Our starting design is a 122-residue nanobody that has no well-defined position on its target, a bacterial ester cyclase. Every structure and outcome here is a model's prediction, and none comes from an experiment.

The target: MNAKDLVATYIEEVWNCGNLAALSDLTAPGFTYHLGGQPPRDLAGMEQFLAGTREAFPDWRVTVESIVGNESLVAVRWSGEVTHLGLFHGAPATGKKVSVSGINLYRIEGGKVAQEWEQMDSLGMLGQLGILPT

The starting nanobody: EVQLQASGGGFVQPGGSLRLSCAASGSTVSDYNIGWFRQAPGKEREFVSAIFGFFGEFSYYADSVKGRFTISRDNSKNTVYLQMNSLRAEDTATYYCAPLHFGKDGVKVDYWGQGTQVTVSS

Modelled complex:
């Protein structure tokens, strides 16, 4: 499986399907997930993050809009529309449908995802949810 | 419950800089959304800046301070900072930091601690 196909499979199985077996199978030893300026998460931390995301947004699903890269480094621009139906960082479910988008970068090692860096439009998301200070 | 202490206020000339600190005790500052607010004499308390931890850490600023103030978090010191540059007389106020909680219609502050005085004058 080439690097772009690996990353596309990872996004579908891990992010879109919440498949924790695929998370374990598709990631390298020492995998780290990096979200904005937060401390990196290891595999167990990633599992907890995915569970929390799907609790808040049970219909979480993203579309790969662009995918570029080589055999060691892959970048993805993604977007989606999700519904806020569960607790999200202390905010009760609003029922609102929101547009989400971002860019992730993947380092590939030995045919596995070794690192994932994510930048997403958190300001836009929170604005749509109506929870930003004015 | 996290307890926050604002400090670092003082006198500064217009165009000067000052860094305020918001130190946490009892809990880890990274677990909370933290906001800075200010109140000048005879005016209502107003929002200045916040640092949020939703899908990544990001900073949010009132229009009156954008480009001049920078909020940051240092988890090793359990402290949030407000770097204030290009200070103006209208920035004179008591500055407060507080944990932000979400209510039905946005963010709420349940408790105001002691603030730190910033005075900008010639």
């Amino acid at each position: 499986m080439n690097a772009k196909d690996l990353v596309a499979t990872y996004i579908e199985e891990v992010w879109n399907c919440g498949n924790l077996a695929a998370l374990s199978d598709l990631t390298a030893p020492g995998f780290t997930y990096h979200l904005g300026g937060q401390p990196p998460r290891d595999l167990a931390g990633m599992e907890q993050f995915l569970a929390g995301t799907r609790e808040a947004f049970p219909d979480w699903r993203v579309t790969v809009e662009s995918i570029v890269g080589n055999e060691s480094l892959v970048a993805v621009r993604w977007s989606g529309e999700v519904t806020h139906l569960g607790l999200f960082h202390g905010a009760p479910a609003t029922g609102k449908k929101v547009s989400v988008s971002g860019i992730n970068l993947y380092r590939i090692e030995g045919g596995k995802v070794a690192q994932e860096w994510e930048q997403m439009d958190s300001l836009g998301m929170l604005g749509q949810l109506g929870i930003l200070p004015t | 419950e996290v307890q926050l202490q604002a400090s670092g206020g003082g006198f500064v000339q217009p165009g000067g800089s000052l860094r305020l600190s918001c130190a946490a005790s009892g809990s880890t500052v990274s677990d909370y959304n933290i906001g800075w607010f200010r109140q000048a004499p005879g005016k209502e308390r107003e929002f200045v800046s916040a640092i949020f931890g939703f899908f990544g850490e990001f900073s949010y600023y009132a229009d009156s301070v954008k480009g001049r103030f920078t909020i940051s978090r240092d988890n090793s010191k359990n402290t949030v900072y407000l770097q204030m540059n290009s200070l103006r007389a209208e920035d004179t106020a008591t500055y407060y930091c507080a944990p932000l909680h979400f209510g039905k219609d946005g963010v709420k502050v349940d408790y105001w601690g002691q603030g730190t005085q910033v005075t900008v004058s010639s």

Residues are numbered sequentially along each chain, without antibody-specific numbering. Every mutation is in the binder, and each variant is compared with the baseline, the best design so far.

We begin in CDR2 with Phe52Leu, and the modelled interaction gets weaker. An aromatic ring gives way to a smaller aliphatic side chain, but neither version has a reliable pose, so there are no contacts to explain the result.

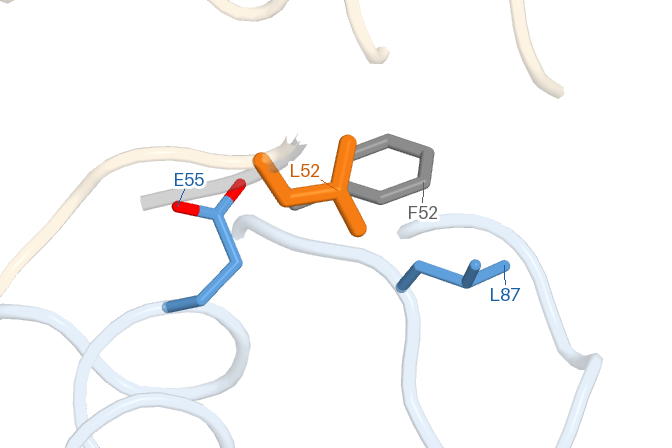
Phe52Leu near target Glu55 and Leu87, with the old binder overlaid on the new pose, the old side chain gray, the new one orange and target residues blue. In every panel, a dashed line is a polar contact in that particular model; some don't hold up in repeat predictions, and the text doesn't count them.

With Phe58Trp, also in CDR2, the modelled interface deteriorates. The ring system is larger, and the binder's placement remains uncertain.

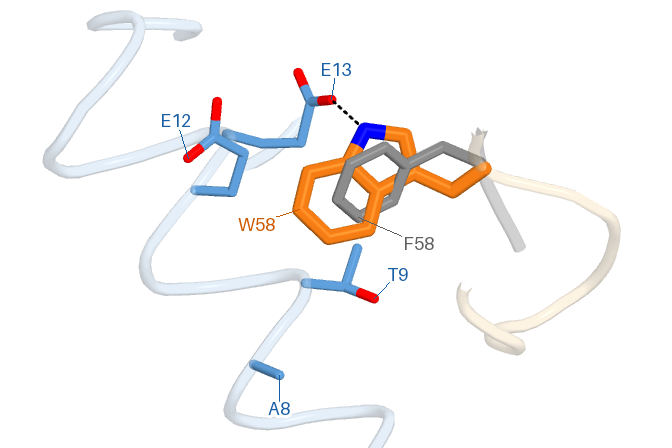
Phe58Trp with target Ala8, Thr9, Glu12 and Glu13, the old binder overlaid on the new pose.

Gly56Leu weakens the modelled interaction. Replacing glycine adds bulk and restricts the loop's backbone, though without a settled pose we cannot say whether either matters.

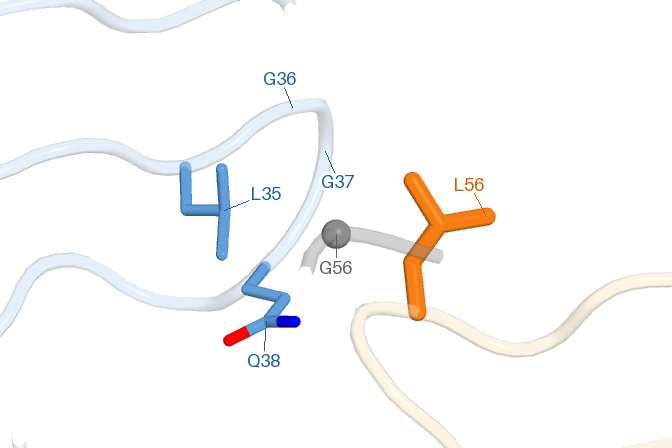
Gly56Leu beside target Leu35, Gly36, Gly37 and Gln38.

Next comes Phe54Ser, and the modelled interface deteriorates. CDR2 trades a large hydrophobic group for a small polar one and still finds no definite site.

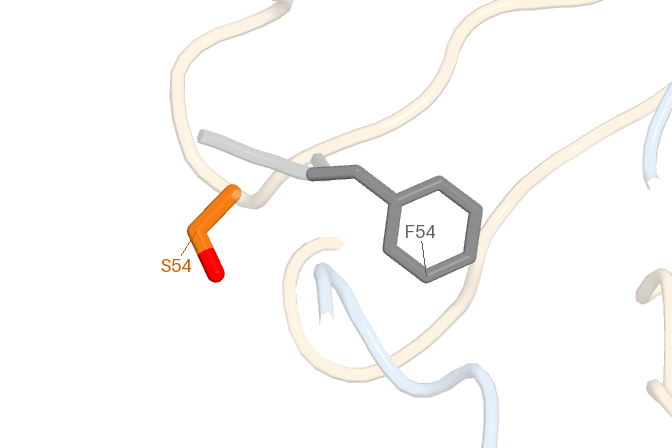
Phe54Ser, the old binder overlaid on the new pose, with no target residue near enough to draw.

Phe54Leu also gives a weaker modelled interaction. Keeping this position hydrophobic is apparently not enough, and the pose stays unresolved.

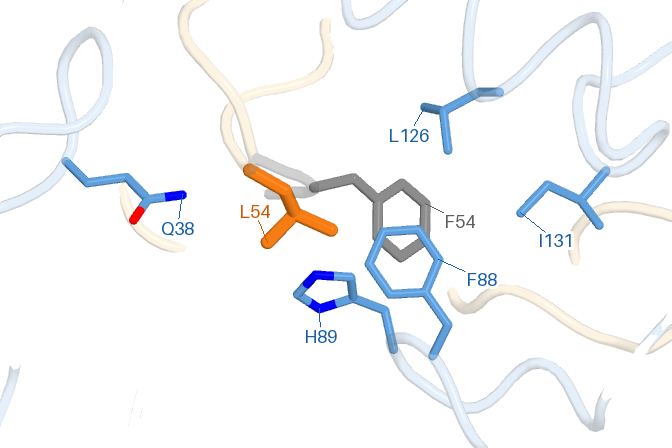
Phe54Leu among target Gln38, Phe88, His89, Leu126 and Ile131.

In CDR3, Gly106Lys makes the modelled interface worse. It adds a long, positively charged side chain, for which no partner can be trusted while the placement is in doubt.

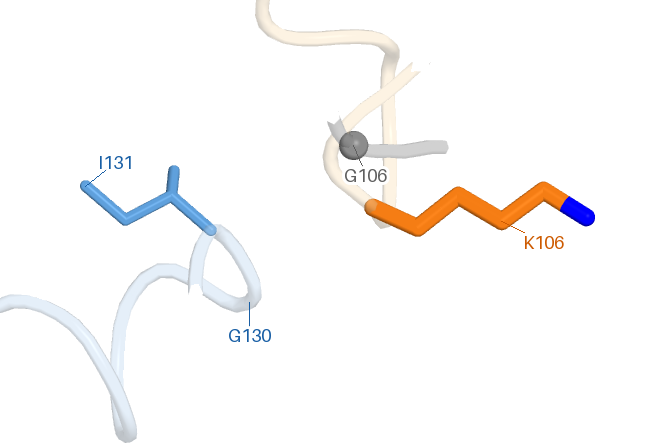
Gly106Lys near target Gly130 and Ile131.

Under Phe54Tyr the modelled interaction gets weaker, again with no dependable pose. Serine, leucine and tyrosine all fall short, which hints that this position prefers a purely hydrophobic ring.

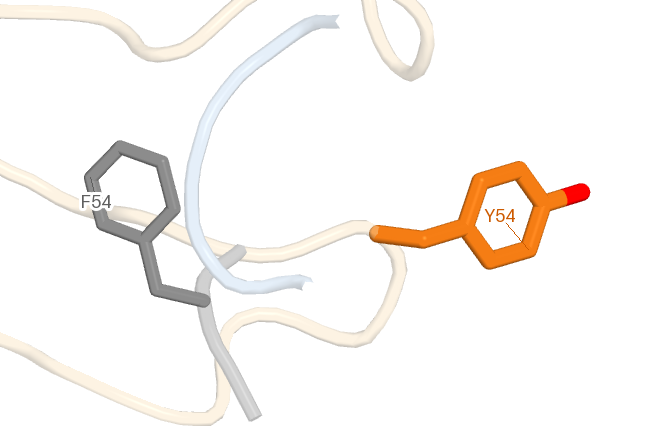
Phe54Tyr, the old binder overlaid on the new pose, with no target residue within drawing range.

Next door, Phe55Lys causes the modelled interface to deteriorate. Exchanging a ring for a charge may remove useful hydrophobic surface, but the uncertain pose cannot confirm that.

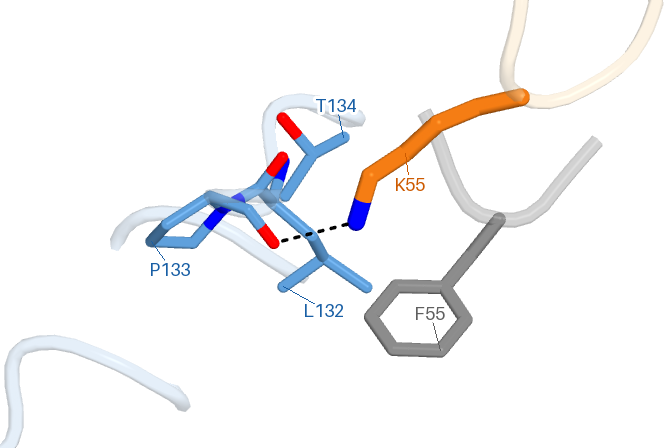
Phe55Lys with target Leu132, Pro133 and Thr134, the old binder overlaid on the new pose.

With Phe58Ile the modelled interface improves, and we have contacts to read. The old phenylalanine had no reliable placement, whereas Ile58 rests against Ser122 and Leu123 on a target helix. Since tryptophan did worse than phenylalanine, a compact, branched side chain probably suits this surface better than a broad ring. This variant becomes the baseline.

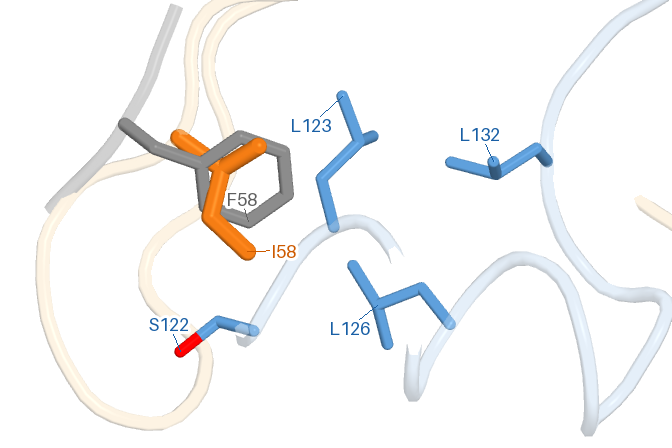
Phe58Ile against target Ser122, Leu123, Leu126 and Leu132.

Gly103Glu, in CDR3, makes the modelled interaction much stronger. The glycine had no consistent contact, and the glutamate only grazes target Pro92 and Ile131, so the larger changes are in CDR2. Binder Phe54 leaves target His89 for Met125 and Leu129, and binder Glu57 forms a backbone-to-backbone hydrogen bond with target Gly36. Meanwhile, binder Phe52 loses target Leu132, and the backbone of binder Gly53 loses its hydrogen bond to target Gln38.

The gain seems indirect, perhaps because a less flexible CDR3 lets the nanobody seat Phe54 against hydrophobic helix residues. We carry Glu103 forward alongside Ile58.

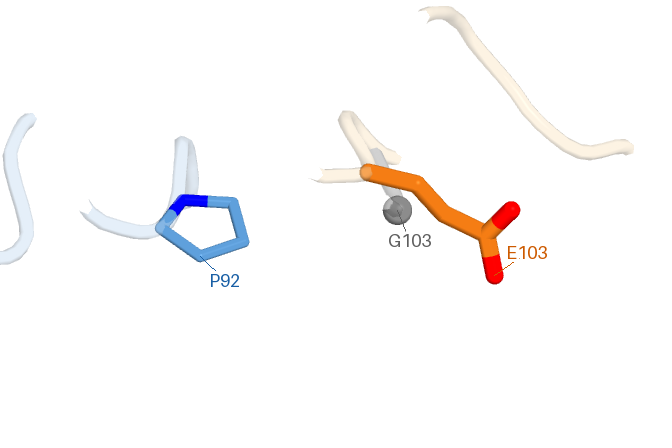
Gly103Glu next to target Pro92.

Back in CDR2, Gly53Leu strengthens the modelled interaction. The glycine brushed target Gln38 and His89, and the leucine brushes only His89. Its neighbours do the gaining: Phe52 recovers target Leu132, the Phe54 backbone hydrogen-bonds to target Ser122, and Phe55 settles against target Phe57. Leucine plausibly holds the loop in a shape that presents these residues well, and it joins the baseline.

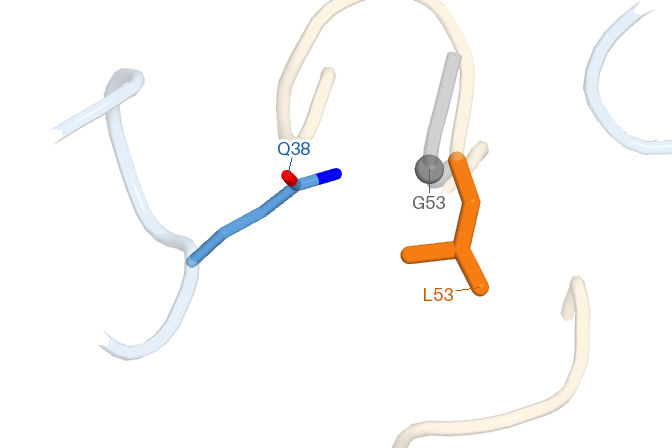
Gly53Leu near target Gln38.

With Leu53Pro, the modelled interface deteriorates sharply. A light touch on target His89 becomes a light touch on Gln38, but the loop around it rearranges. Binder Phe54 loses Met125, Leu129 and its hydrogen bond to Ser122, and returns to His89, while binder Phe55 comes against Ser122. Proline's constrained backbone probably cannot adopt the shape that leucine supports.

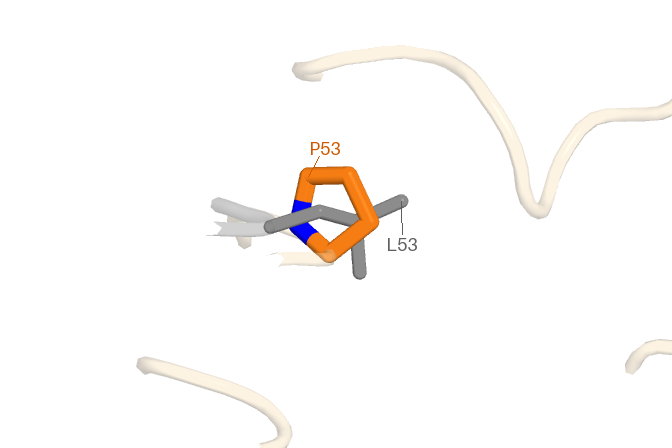
Leu53Pro, with no target residue close enough to show.

Leu53Tyr leaves the modelled interaction weaker. Tyrosine itself does more than leucine, lying against target Gln38 and His89 and hydrogen-bonding to Arg41. Elsewhere, though, binder Phe52 loses target Leu132, binder Gly56 loses its backbone hydrogen bond to Gln38, and framework Tyr60 loses its hydrogen bond to the backbone of target Pro133. Accommodating the ring seems to displace other residues, so more contact at one position can cost the whole interface. Leu53 stays.

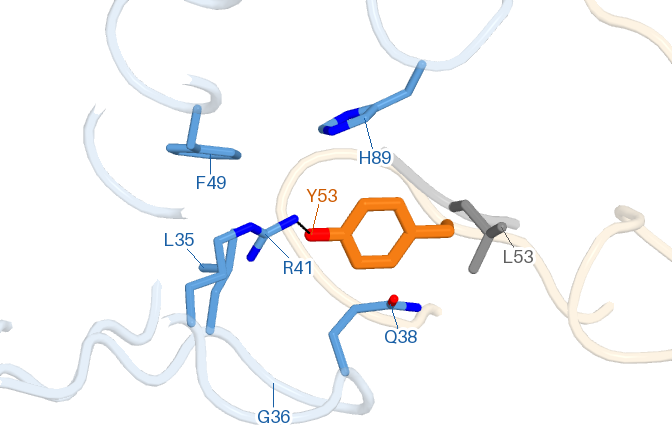
Leu53Tyr among target Leu35, Gly36, Gln38, Arg41, Phe49 and His89.

We return to Phe52Leu, now on the current baseline, and the modelled interface improves. The phenylalanine touched target Leu126, Leu132 and Pro133. Leucine keeps only Pro133, and binder Tyr60 loses its hydrogen bond to that residue's backbone, so the contacts do not explain the gain. The same mutation hurt the starting design, which suggests that its value depends on the rest of the binder and how it sits. Leu52 enters the baseline.

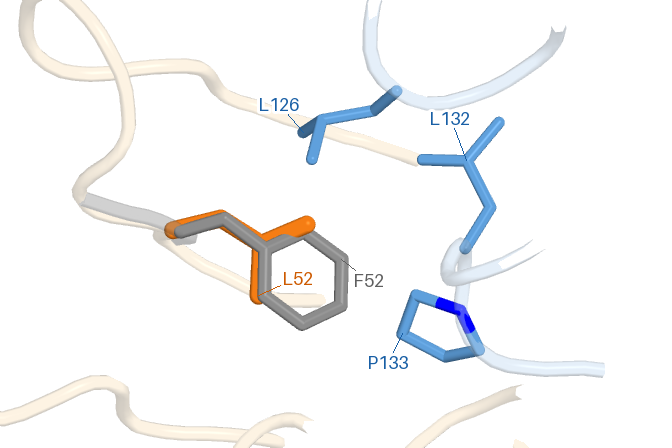
Phe52Leu with target Leu126, Leu132 and Pro133.

In CDR3, Phe102Tyr leaves the modelled interaction about the same. Either ring lies against target Ala91, Leu126 and Ile131, and tyrosine also reaches Gly90. The hydroxyl appears to be tolerated without adding much, and the baseline keeps phenylalanine.

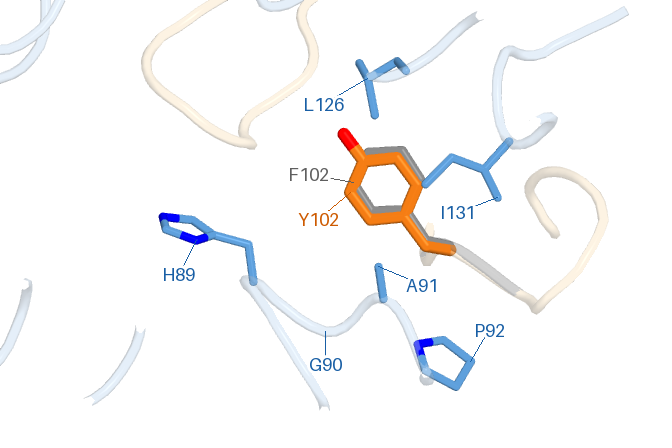
Phe102Tyr among target His89, Gly90, Ala91, Pro92, Leu126 and Ile131.

Lys104Arg makes no real difference to the modelled interface. Lysine skims target Pro92, Ala93, Thr94, Leu129 and Ile131, whereas arginine hydrogen-bonds to the backbone of Ala93. Such a bond may be worth little if it competes with water at the edge of the site. We keep Lys104.

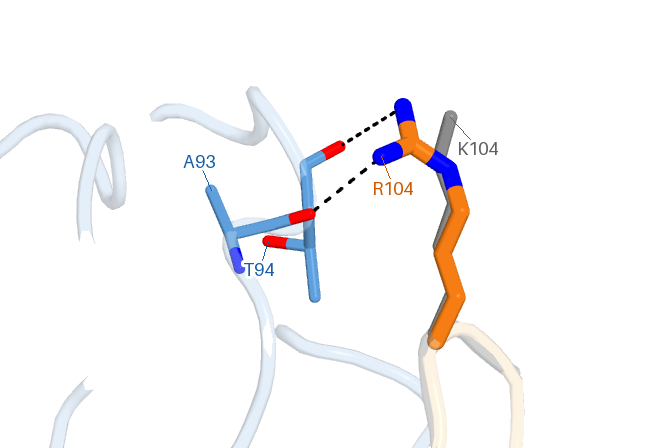
Lys104Arg beside target Ala93 and Thr94.

With Phe102Leu, the modelled interaction gets much weaker. Leucine retains target Ala91 and Ile131 but no longer reaches Leu126, and binder Leu52 loses target Pro133. Since tyrosine was tolerated, the position seems to need an aromatic ring large enough to span the target's loops and helix.

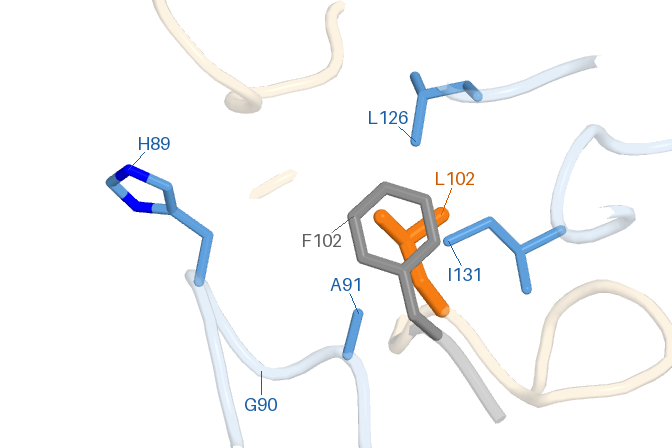
Phe102Leu with target His89, Gly90, Ala91, Leu126 and Ile131.

Asp105Val leaves the modelled interface essentially unchanged. Both side chains make only glancing contact with target Gly130 and Ile131, probably too little for charge or hydrophobicity to matter. The baseline keeps Asp105.

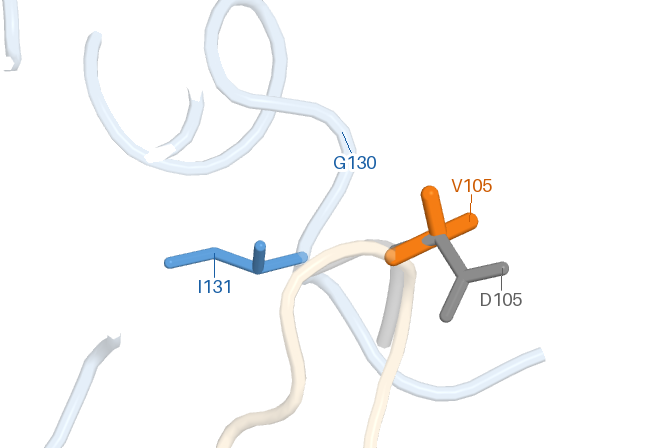
Asp105Val near target Gly130 and Ile131.

The best design overall is therefore Phe52Leu/Gly53Leu/Phe58Ile/Gly103Glu. Its modelled interaction is far stronger than that of the start, and its interface is predicted with confidence.

Its sequence: EVQLQASGGGFVQPGGSLRLSCAASGSTVSDYNIGWFRQAPGKEREFVSAILLFFGEISYYADSVKGRFTISRDNSKNTVYLQMNSLRAEDTATYYCAPLHFEKDGVKVDYWGQGTQVTVSS

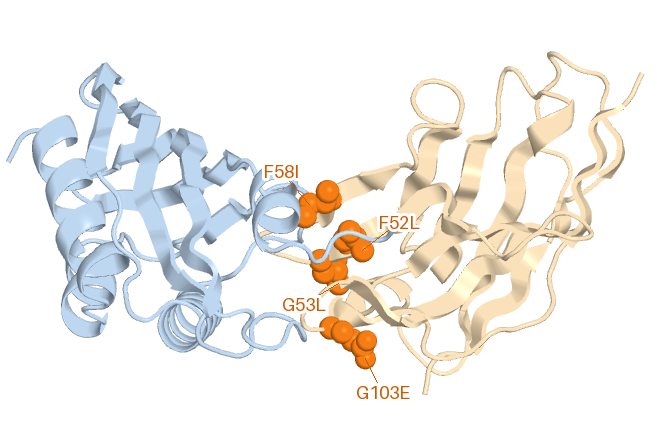
The whole final complex, with the target pale blue, the binder pale orange and the mutated side chains as orange spheres.

So what does this target want? The predictions favor hydrophobic coverage of the helix bearing Ser122 to Leu129 and of the surfaces around it, led by two rings in CDR2. Binder Phe54 lies against target Phe88, Met125, Leu126 and Leu129. Binder Phe55 nestles among target Phe49, Thr53, Phe57, Trp60, Phe88, Met120 and Met125. Every replacement at these positions fared worse, although all were tested before the pose settled.

The polar anchors come from the binder's backbone. Phe54 and Phe55 hydrogen-bond to target Ser122, Gly56 to target Gln38, and Glu57 to the backbone of target Gly36.

Around that core, the predictions favor a compact, branched Ile58 against target Ser122, Leu123 and Leu126, and phenylalanine or tyrosine at binder position 102 against target Ala91, Leu126 and Ile131. Binder Phe47, Leu52, Tyr60 and Val107 gather around target Pro133, with leucine preferred at 52 only in the improved background. Leu53 and Glu103 hardly touch the target and seem to help by positioning other residues, while binder positions 104 and 105 tolerate the changes tried.

The predictions argue against proline or tyrosine at binder position 53, tryptophan at 58 and leucine at 102, and less firmly against leucine at 56 and lysine at 106. Above all, they favor keeping the aromatic rings seated and the backbone hydrogen bonds intact over adding a contact elsewhere.